# Tuning a nanobody against MqsR

The target is the motility quorum-sensing regulator MqsR from Gammaproteobacteria.

Target sequence: MDNSMSESRRPSYNLNDIKKAFNNEHKLRMTVSAKQGQLALGFSDHDVVEAIQSLTSTDFYKSMAPVTPGFTAWQDVYKANFKGVHLYIKFQVNTYGELILSFKEK

Starting nanobody, numbered sequentially along the chain: QVQLVESGGGLVQPGGSLRLSCAASGFTISDHIMIWVRQAPGKGPEWIAYIFLNGRIYRDDSTKGRFTISRDNAKNTLYLQMTSLKPEDTALYYCARLSIVLAFFDYRGPGTQVTVSS

Backbone model:
């Protein structure tokens, strides 16, 4: 099955549920690359939580099919302006049902 | 109050077909990620098909397209169409609502048994 070609203009996840999942610094689950990027930009964990809590539906960019073999869940991508940095923030559940966030600079 | 009730299971011969239903009440199924899960005796749960809020689905490649998840939002009902059934598909099948907040199912049904035997 070719999941790399599929996109949607509608979210796969409820934004309010995303915000509840990441409403506390101790609940963050980040990819290794996102954590490295966070540290390089000087962002605290609180800053990451604040950025997520500030998202609105108009920040939604697209939903994407999973691209990595072994991943089954769709990914929601948001465009954020956070402390003057333009970010794509992505949310995807892993195979254990845990929500994972990642991001990269635009 | 949230309730999920599966139906449509039973005894079927190899090569046969079944359509499972999951009637939901107490919430709107299109507002949540809904999943069909199966569990055979002595095995862990296996996530076999998902439907996301936007109606996009995932099916495990191991079923080779034999199992298809769908929903009817007007009836608030989730379906699993199964074809070309094999004895190894014998399991308890249940639907579940995934909570991304809890990182697990917050509700599941009691399940419906599918037994594939000649």
């Amino acid at each position: 099955m070719d999941n790399s070609m599929s996109e949607s203009r509608r979210p796969s996840y409820n934004l309010n549920d995303i915000k509840k999942a990441f409403n506390n610094e101790h609940k963050l689950r980040m990819t290794v690359s996102a954590k490295q990027g966070q540290l390089a930009l000087g962002f605290s964990d609180h800053d990451v939580v604040e950025a997520i809590q500030s998202l609105t539906s108009t920040d939604f960019y697209k939903s994407m099919a999973p691209v990595t073999p072994g991943f089954t869940a769709w990914q929601d991508v948001y465009k954020a302006n956070f402390k003057g940095v333009h970010l794509y923030i992505k949310f995807q559940v892993n195979t254990y049902g845990e929500l994972i966030l990642s991001f990269k600079e635009k | 109050q949230v309730q999920l009730v599966e139906s449509g299971g039973g005894l079927v011969q190899p090569g046969g077909s079944l359509r499972l239903s999951c009637a939901a009440s107490g919430f709107t199924i299109s507002d949540h990620i809904m999943i069909w899960v199966r569990q055979a005796p002595g095995k862990g749960p296996e996530w076999i098909a998902y439907i996301f809020l936007n109606g996009r689905i995932y099916r495990d490649d191991s079923t080779k397209g034999r199992f298809t998840i769908s929903r009817d939002n007007a009836k608030n009902t989730l379906y699993l169409q199964m074809t070309s059934l094999k004895p190894e598909d014998t399991a308890l099948y249940y639907c579940a609502r995934l909570s991304i907040v809890l990182a697990f199912f917050d509700y599941r049904g009691p399940g419906t048994q599918v037994t594939v035997s000649s």

All structures and binding effects here are computed rather than measured, and may be mistaken.

## Step 1: R59Y

The binder's R59, in CDR2, has no consistent contact with the target. With R59Y, the nanobody is predicted to bind far more weakly. No reliable bound structure emerges, and the contacts do not explain why. The starting sequence remains the working design.

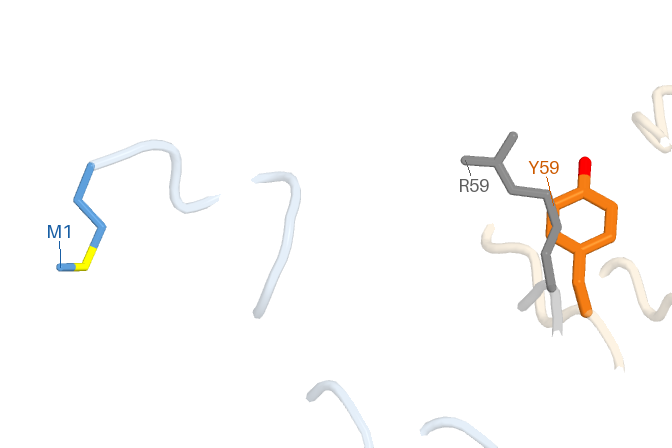
R59Y, with the old side chain in gray, the new one in orange and target M1 in blue. Dashes in these pictures mark polar contacts in a single prediction; the text follows the consensus of the predictions, so the two can differ.

## Step 2: R56G

In CDR2, R56 hydrogen-bonds to the backbone of target E7 and rests against target W74. R56G is predicted to boost binding and enters the working design. Glycine only grazes W74, and binder L98 loses contact with target V93. Since contacts are lost, the benefit may come from reduced crowding or greater backbone freedom.

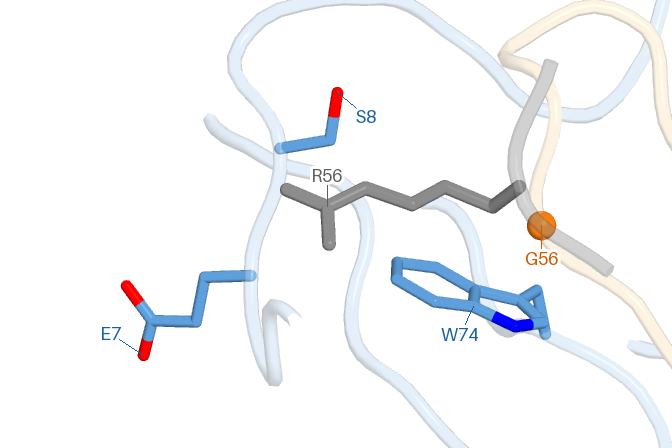
R56G with target E7, S8 and W74.

## Step 3: I100F

CDR3 residue I100 nestles among target Y13, D17, I18 and L99. Predicted binding diminishes sharply with I100F, so isoleucine stays. The ring additionally reaches target A21 and V93, while the backbone of binder N54 switches its hydrogen bond from target P11 to R10. The extra bulk may shift how the nanobody sits.

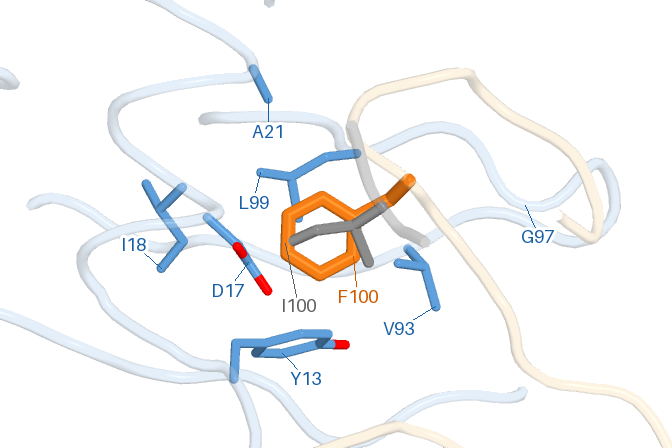
I100F among target Y13, D17, I18, A21, V93 and L99.

## Step 4: L53P

Binder L53 lies along target S12, Y13 and N14, with a hydrogen bond joining its backbone to that of S12. The L53P variant is predicted to bind much more weakly and is discarded. It cannot be placed reliably on the target. Proline lacks an amide hydrogen and restricts the backbone, which probably disrupts this pairing.

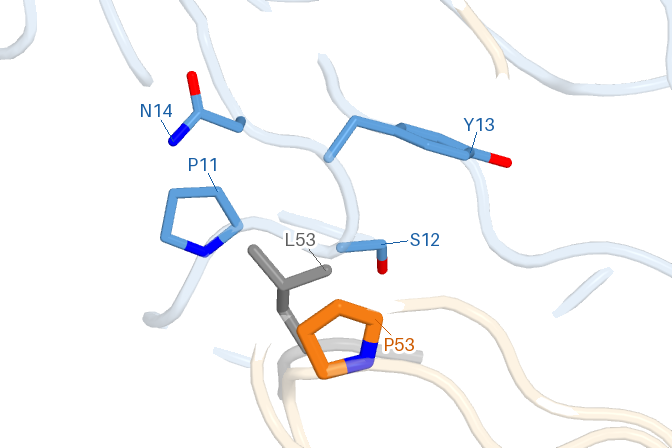
L53P beside target P11, S12, Y13 and N14.

## Step 5: F52E

F52E replaces a binder ring that touches target S12, Y13, A73 and W74. The change is predicted to diminish binding greatly and is dropped. The modelled complex becomes uncertain, plausibly because glutamate puts a charge where a broad, nonpolar face met two aromatic residues.

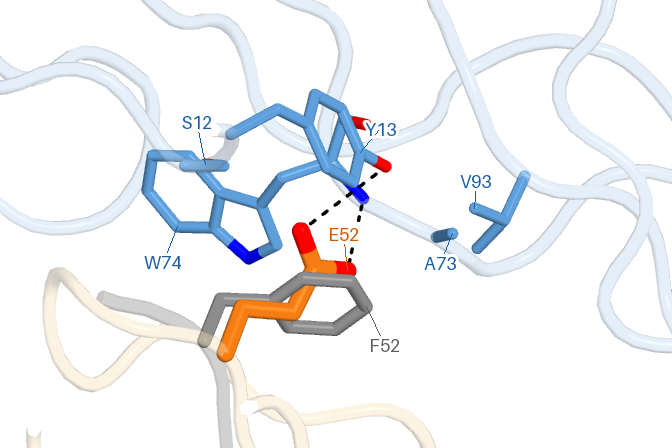
F52E with target S12, Y13, A73 and W74.

## Step 6: I57T+F104G

Binder I57 only brushes target W74, and F104 in CDR3 has no stable target partner. Carrying I57T+F104G, the nanobody is predicted to bind more tightly, and both changes are kept. The backbone of T57 now hydrogen-bonds to W74, while G104 lightly touches target G97. Smaller side chains may let the loops settle, though neither change can be credited alone.

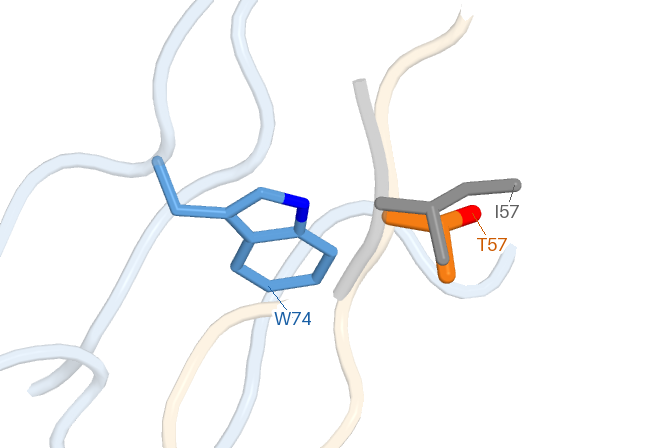
I57T beside target W74.

## Step 7: T57F

T57F alters the binder residue whose backbone now bonds to target W74. Predicted binding is essentially unchanged, and the working design retains threonine. Phenylalanine merely skims W74 without the hydrogen bond, which suggests that neither this bond nor a small side chain is essential here.

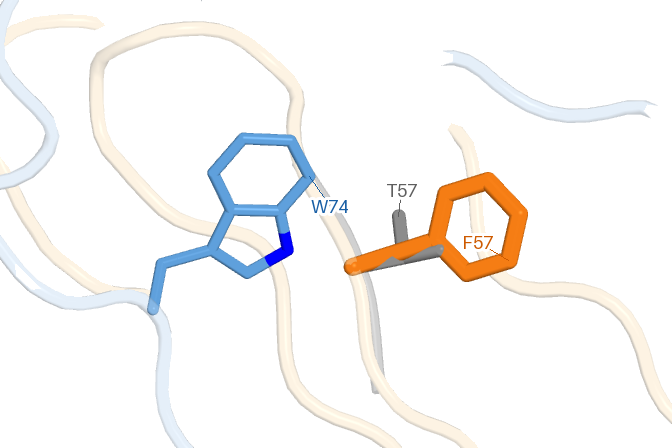
T57F beside target W74.

## Step 8: L53I+G56Q

Binder L53 contacts target S12 through N14, while binder G56 grazes target W74. Together, L53I+G56Q are predicted to diminish binding severely, and neither is kept. Glutamine leans on W74 and isoleucine keeps leucine's neighbors, but the backbone bonds from binder positions 53 and 54 to target S12 and P11 disappear. Branching near the backbone at 53, bulk at 56, or both may disturb the pairing.

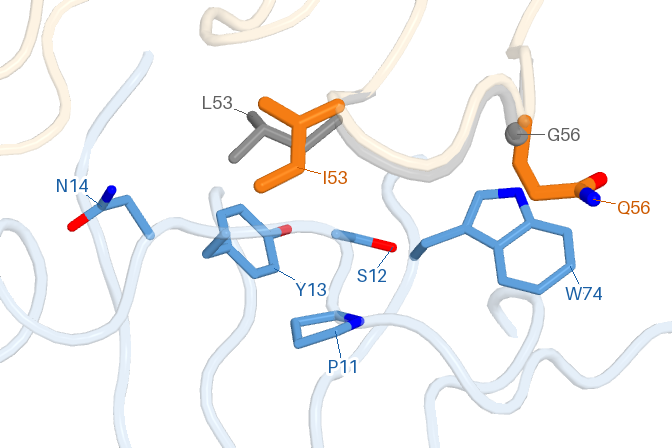
L53I+G56Q with target P11, S12, Y13, N14 and W74.

## Step 9: I33T+N54S

In CDR1, I33 rests on target Y13, while binder N54 touches and hydrogen-bonds to target R10, P11 and S12. The I33T+N54S variant is expected to bind far more weakly and is set aside. Threonine leaves Y13 and just brushes S12. Serine keeps the bonds to P11 and S12 but not R10, and binder L53 loses its backbone bond. Both replacements may be too small.

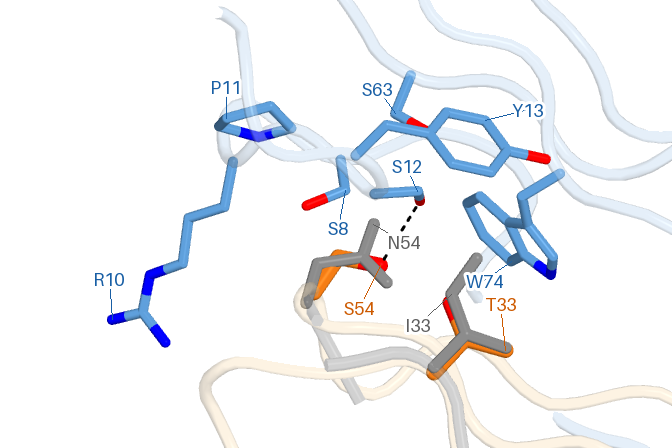
I33T+N54S with target R10, P11, S12 and Y13.

## Step 10: N54M+Y58W

This step changes binder N54, bonded to target R10, P11 and S12, and binder Y58, which lies against target T72. N54M+Y58W is predicted to diminish binding and is not adopted. Tryptophan still meets T72, and methionine extends to target S8 and W74. However, the bonds to P11 and S12 vanish, as do binder T57's backbone bond and binder W47's contact with target G97. Wider packing may not compensate for lost polar pairing.

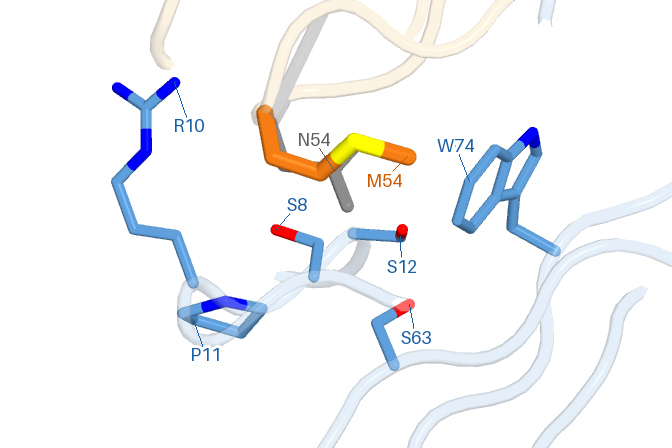
N54M among target S8, R10, P11, S12 and W74.

## Step 11: Y50I+F52W

Binder Y50 scarcely reaches target T72, whereas binder F52 sits against target S12, Y13, A73 and W74. The Y50I+F52W variant is predicted to bind more tightly and becomes the working design.

Tryptophan keeps phenylalanine's partners and adds a hydrogen bond to Y13, while I50 makes no lasting contact. Binder L98 replaces W47 against target G97, and binder L53 loses its backbone bond, so that bond appears dispensable. The larger ring with its hydrogen-bond donor is a plausible cause, but Y50I may contribute.

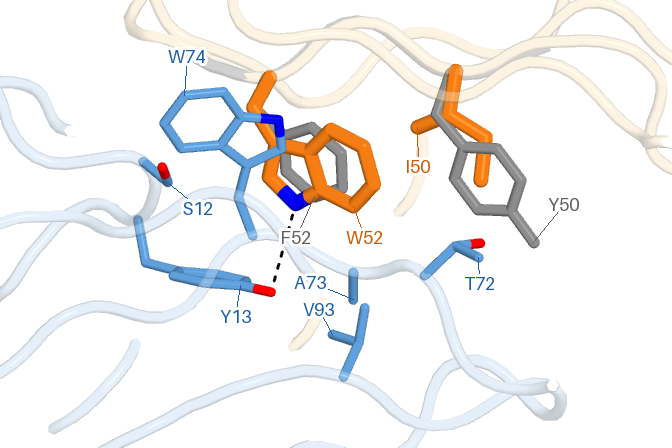
Y50I+F52W with target S12, Y13, T72, A73 and W74.

## Step 12: W52L+S99F

Binder W52 spans the target loops carrying Y13 and W74, and S99 in CDR3 lightly touches target G97. Predicted binding is far weaker after W52L+S99F, so both changes are dropped. No dependable complex is modelled. Losing the ring at 52, crowding CDR3, or both could be responsible.

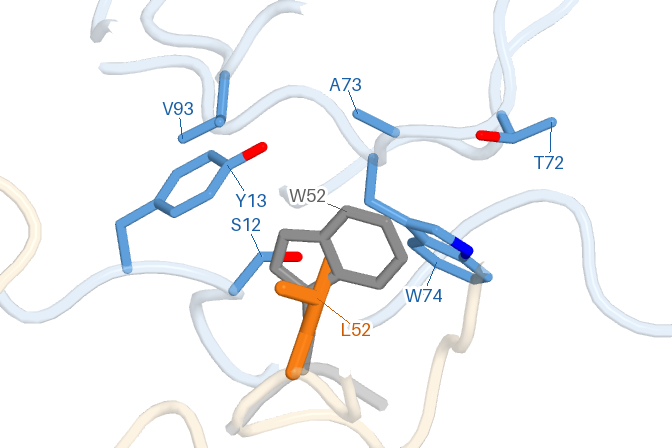
W52L with target S12, Y13, A73 and W74.

## Step 13: N54Y

In the working design, N54 lies along target R10 through S12, hydrogen-bonding to the target's R10 backbone, S12 and S63. N54Y is predicted to diminish binding, and asparagine stays. Tyrosine touches R10 and P11 but makes none of those bonds, suggesting that this site suits a compact amide that both donates and accepts them.

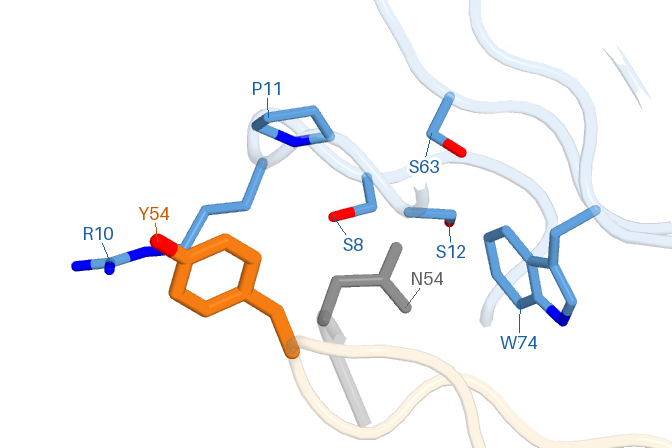
N54Y with target R10, P11, S12 and S63.

## Step 14: V101K

V101 in CDR3 rests against D17 and K20 on a target helix. With V101K, the nanobody is predicted to bind much more weakly, so valine is retained. The new lysine loses contact with D17 and sits close to K20, where the two positive charges probably repel.

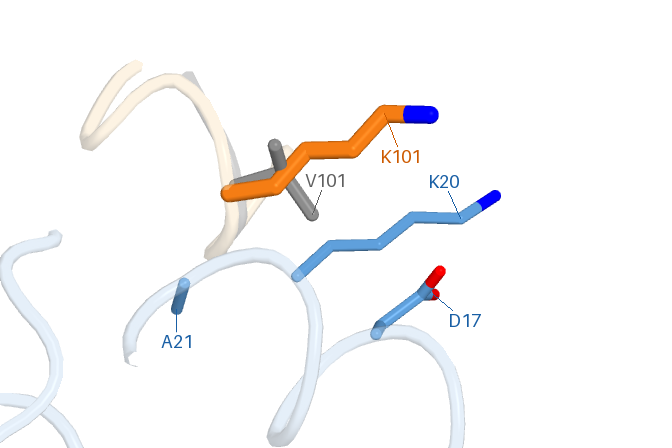
V101K beside target D17, K20 and A21.

## Step 15: Y58T+V101Y

Binder Y58 contacts target T72, and binder V101 contacts target D17 and K20. Y58T+V101Y is predicted to diminish binding steeply and is discarded. Threonine adds a bond to the T72 backbone, and tyrosine reaches target A21. Among other shifts, binder W52 and I100 gain contact with target V93, while W52 loses its bond to target Y13. A bulky ring at 101 may tilt the binder, though Y58T could also matter.

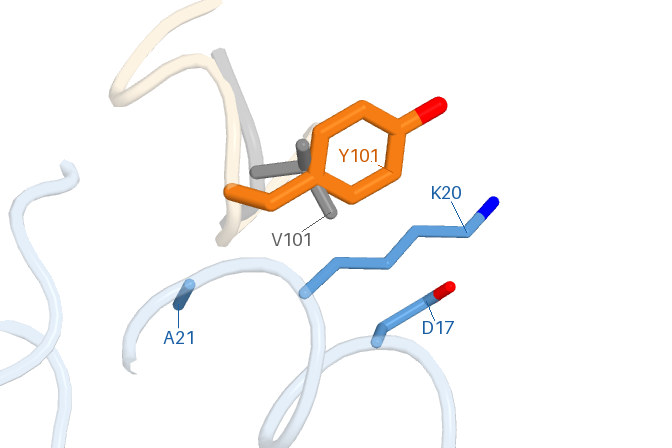
V101Y beside target D17, K20 and A21.

## Step 16: G56Y+I100L

Binder G56 skims target W74, while binder I100 sits among target Y13, D17, I18 and L99. Far weaker binding is predicted for G56Y+I100L, leaving the working design as it is. Leucine keeps the same partners and tyrosine presses against W74, but binder W52 and T57 lose their hydrogen bonds and binder L98 leaves target G97. Bulk at 56 may displace CDR2, although leucine's different shape cannot be excluded.

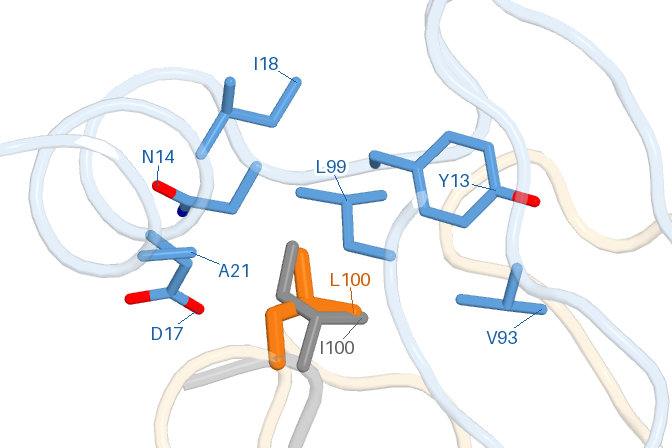
I100L among target Y13, D17, I18 and L99.

## Step 17: W52Y+Y58I

Binder W52 touches target S12, A73 and W74 and bonds to target Y13, while binder Y58 meets target T72. W52Y+Y58I leaves predicted binding about level and is not carried forward. Tyrosine keeps tryptophan's neighbors but bonds to the W74 backbone instead, and isoleucine touches target P66, T72 and W74. Another hydrogen-bonding aromatic seems acceptable at 52, at least alongside I58.

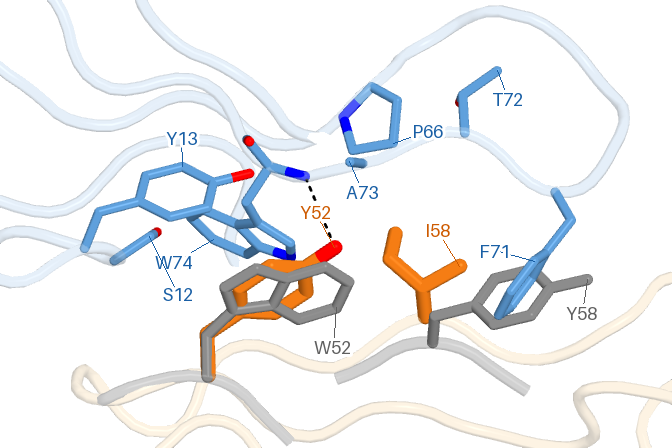
W52Y+Y58I with target S12, Y13, P66, T72, A73 and W74.

## Step 18: G56F

G56F adds a ring where the binder makes only glancing contact with target W74. The variant is predicted to bind far more weakly, so glycine remains. Phenylalanine reaches target M1, M5, S8 and W74, but binder T57 loses its backbone bond and binder L98 parts from target G97. This single change supports the inference that bulk at 56 unsettles the interface.

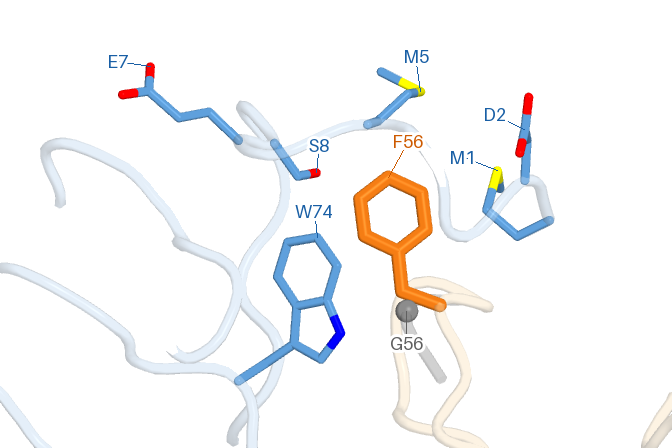
G56F with target M1, M5, S8 and W74.

## What MqsR wants from a binder

The best design in the series carries Y50I+F52W+R56G+I57T+F104G and is predicted to bind far more tightly than the start.

Final sequence: QVQLVESGGGLVQPGGSLRLSCAASGFTISDHIMIWVRQAPGKGPEWIAIIWLNGGTYRDDSTKGRFTISRDNAKNTLYLQMTSLKPEDTALYYCARLSIVLAGFDYRGPGTQVTVSS

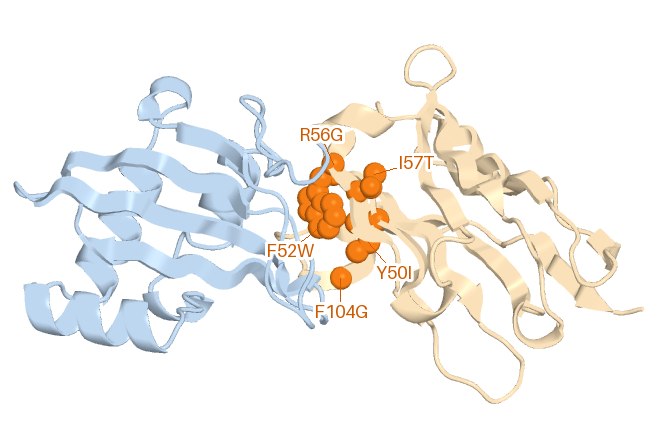
The final complex, with the target in pale blue, the binder in pale orange and side chains that differ from the start as orange spheres.

The predictions favor a binder that holds the target's loops with CDR2 and its helix with CDR3. In CDR2, they prefer an aromatic at 52 between target Y13 and W74, leucine at 53 along target S12 through N14, and asparagine at 54 for its hydrogen bonds. Glycine fares best at 56, while 57 is more tolerant.

In CDR3, they favor modest, branched hydrophobic residues: I100 against target Y13, D17, I18 and L99, and V101 against target D17 and K20. Binder I33, Y58, L98 and A103 complete the modelled interface.

The predictions argue against glutamate at 52, proline at 53, large rings at 54, 56 or 100, and positive charge at 101. They also favor arginine over tyrosine at 59, despite its lack of a steady contact. Touching more of the target is a poor guide, since several larger side chains add partners yet diminish predicted binding.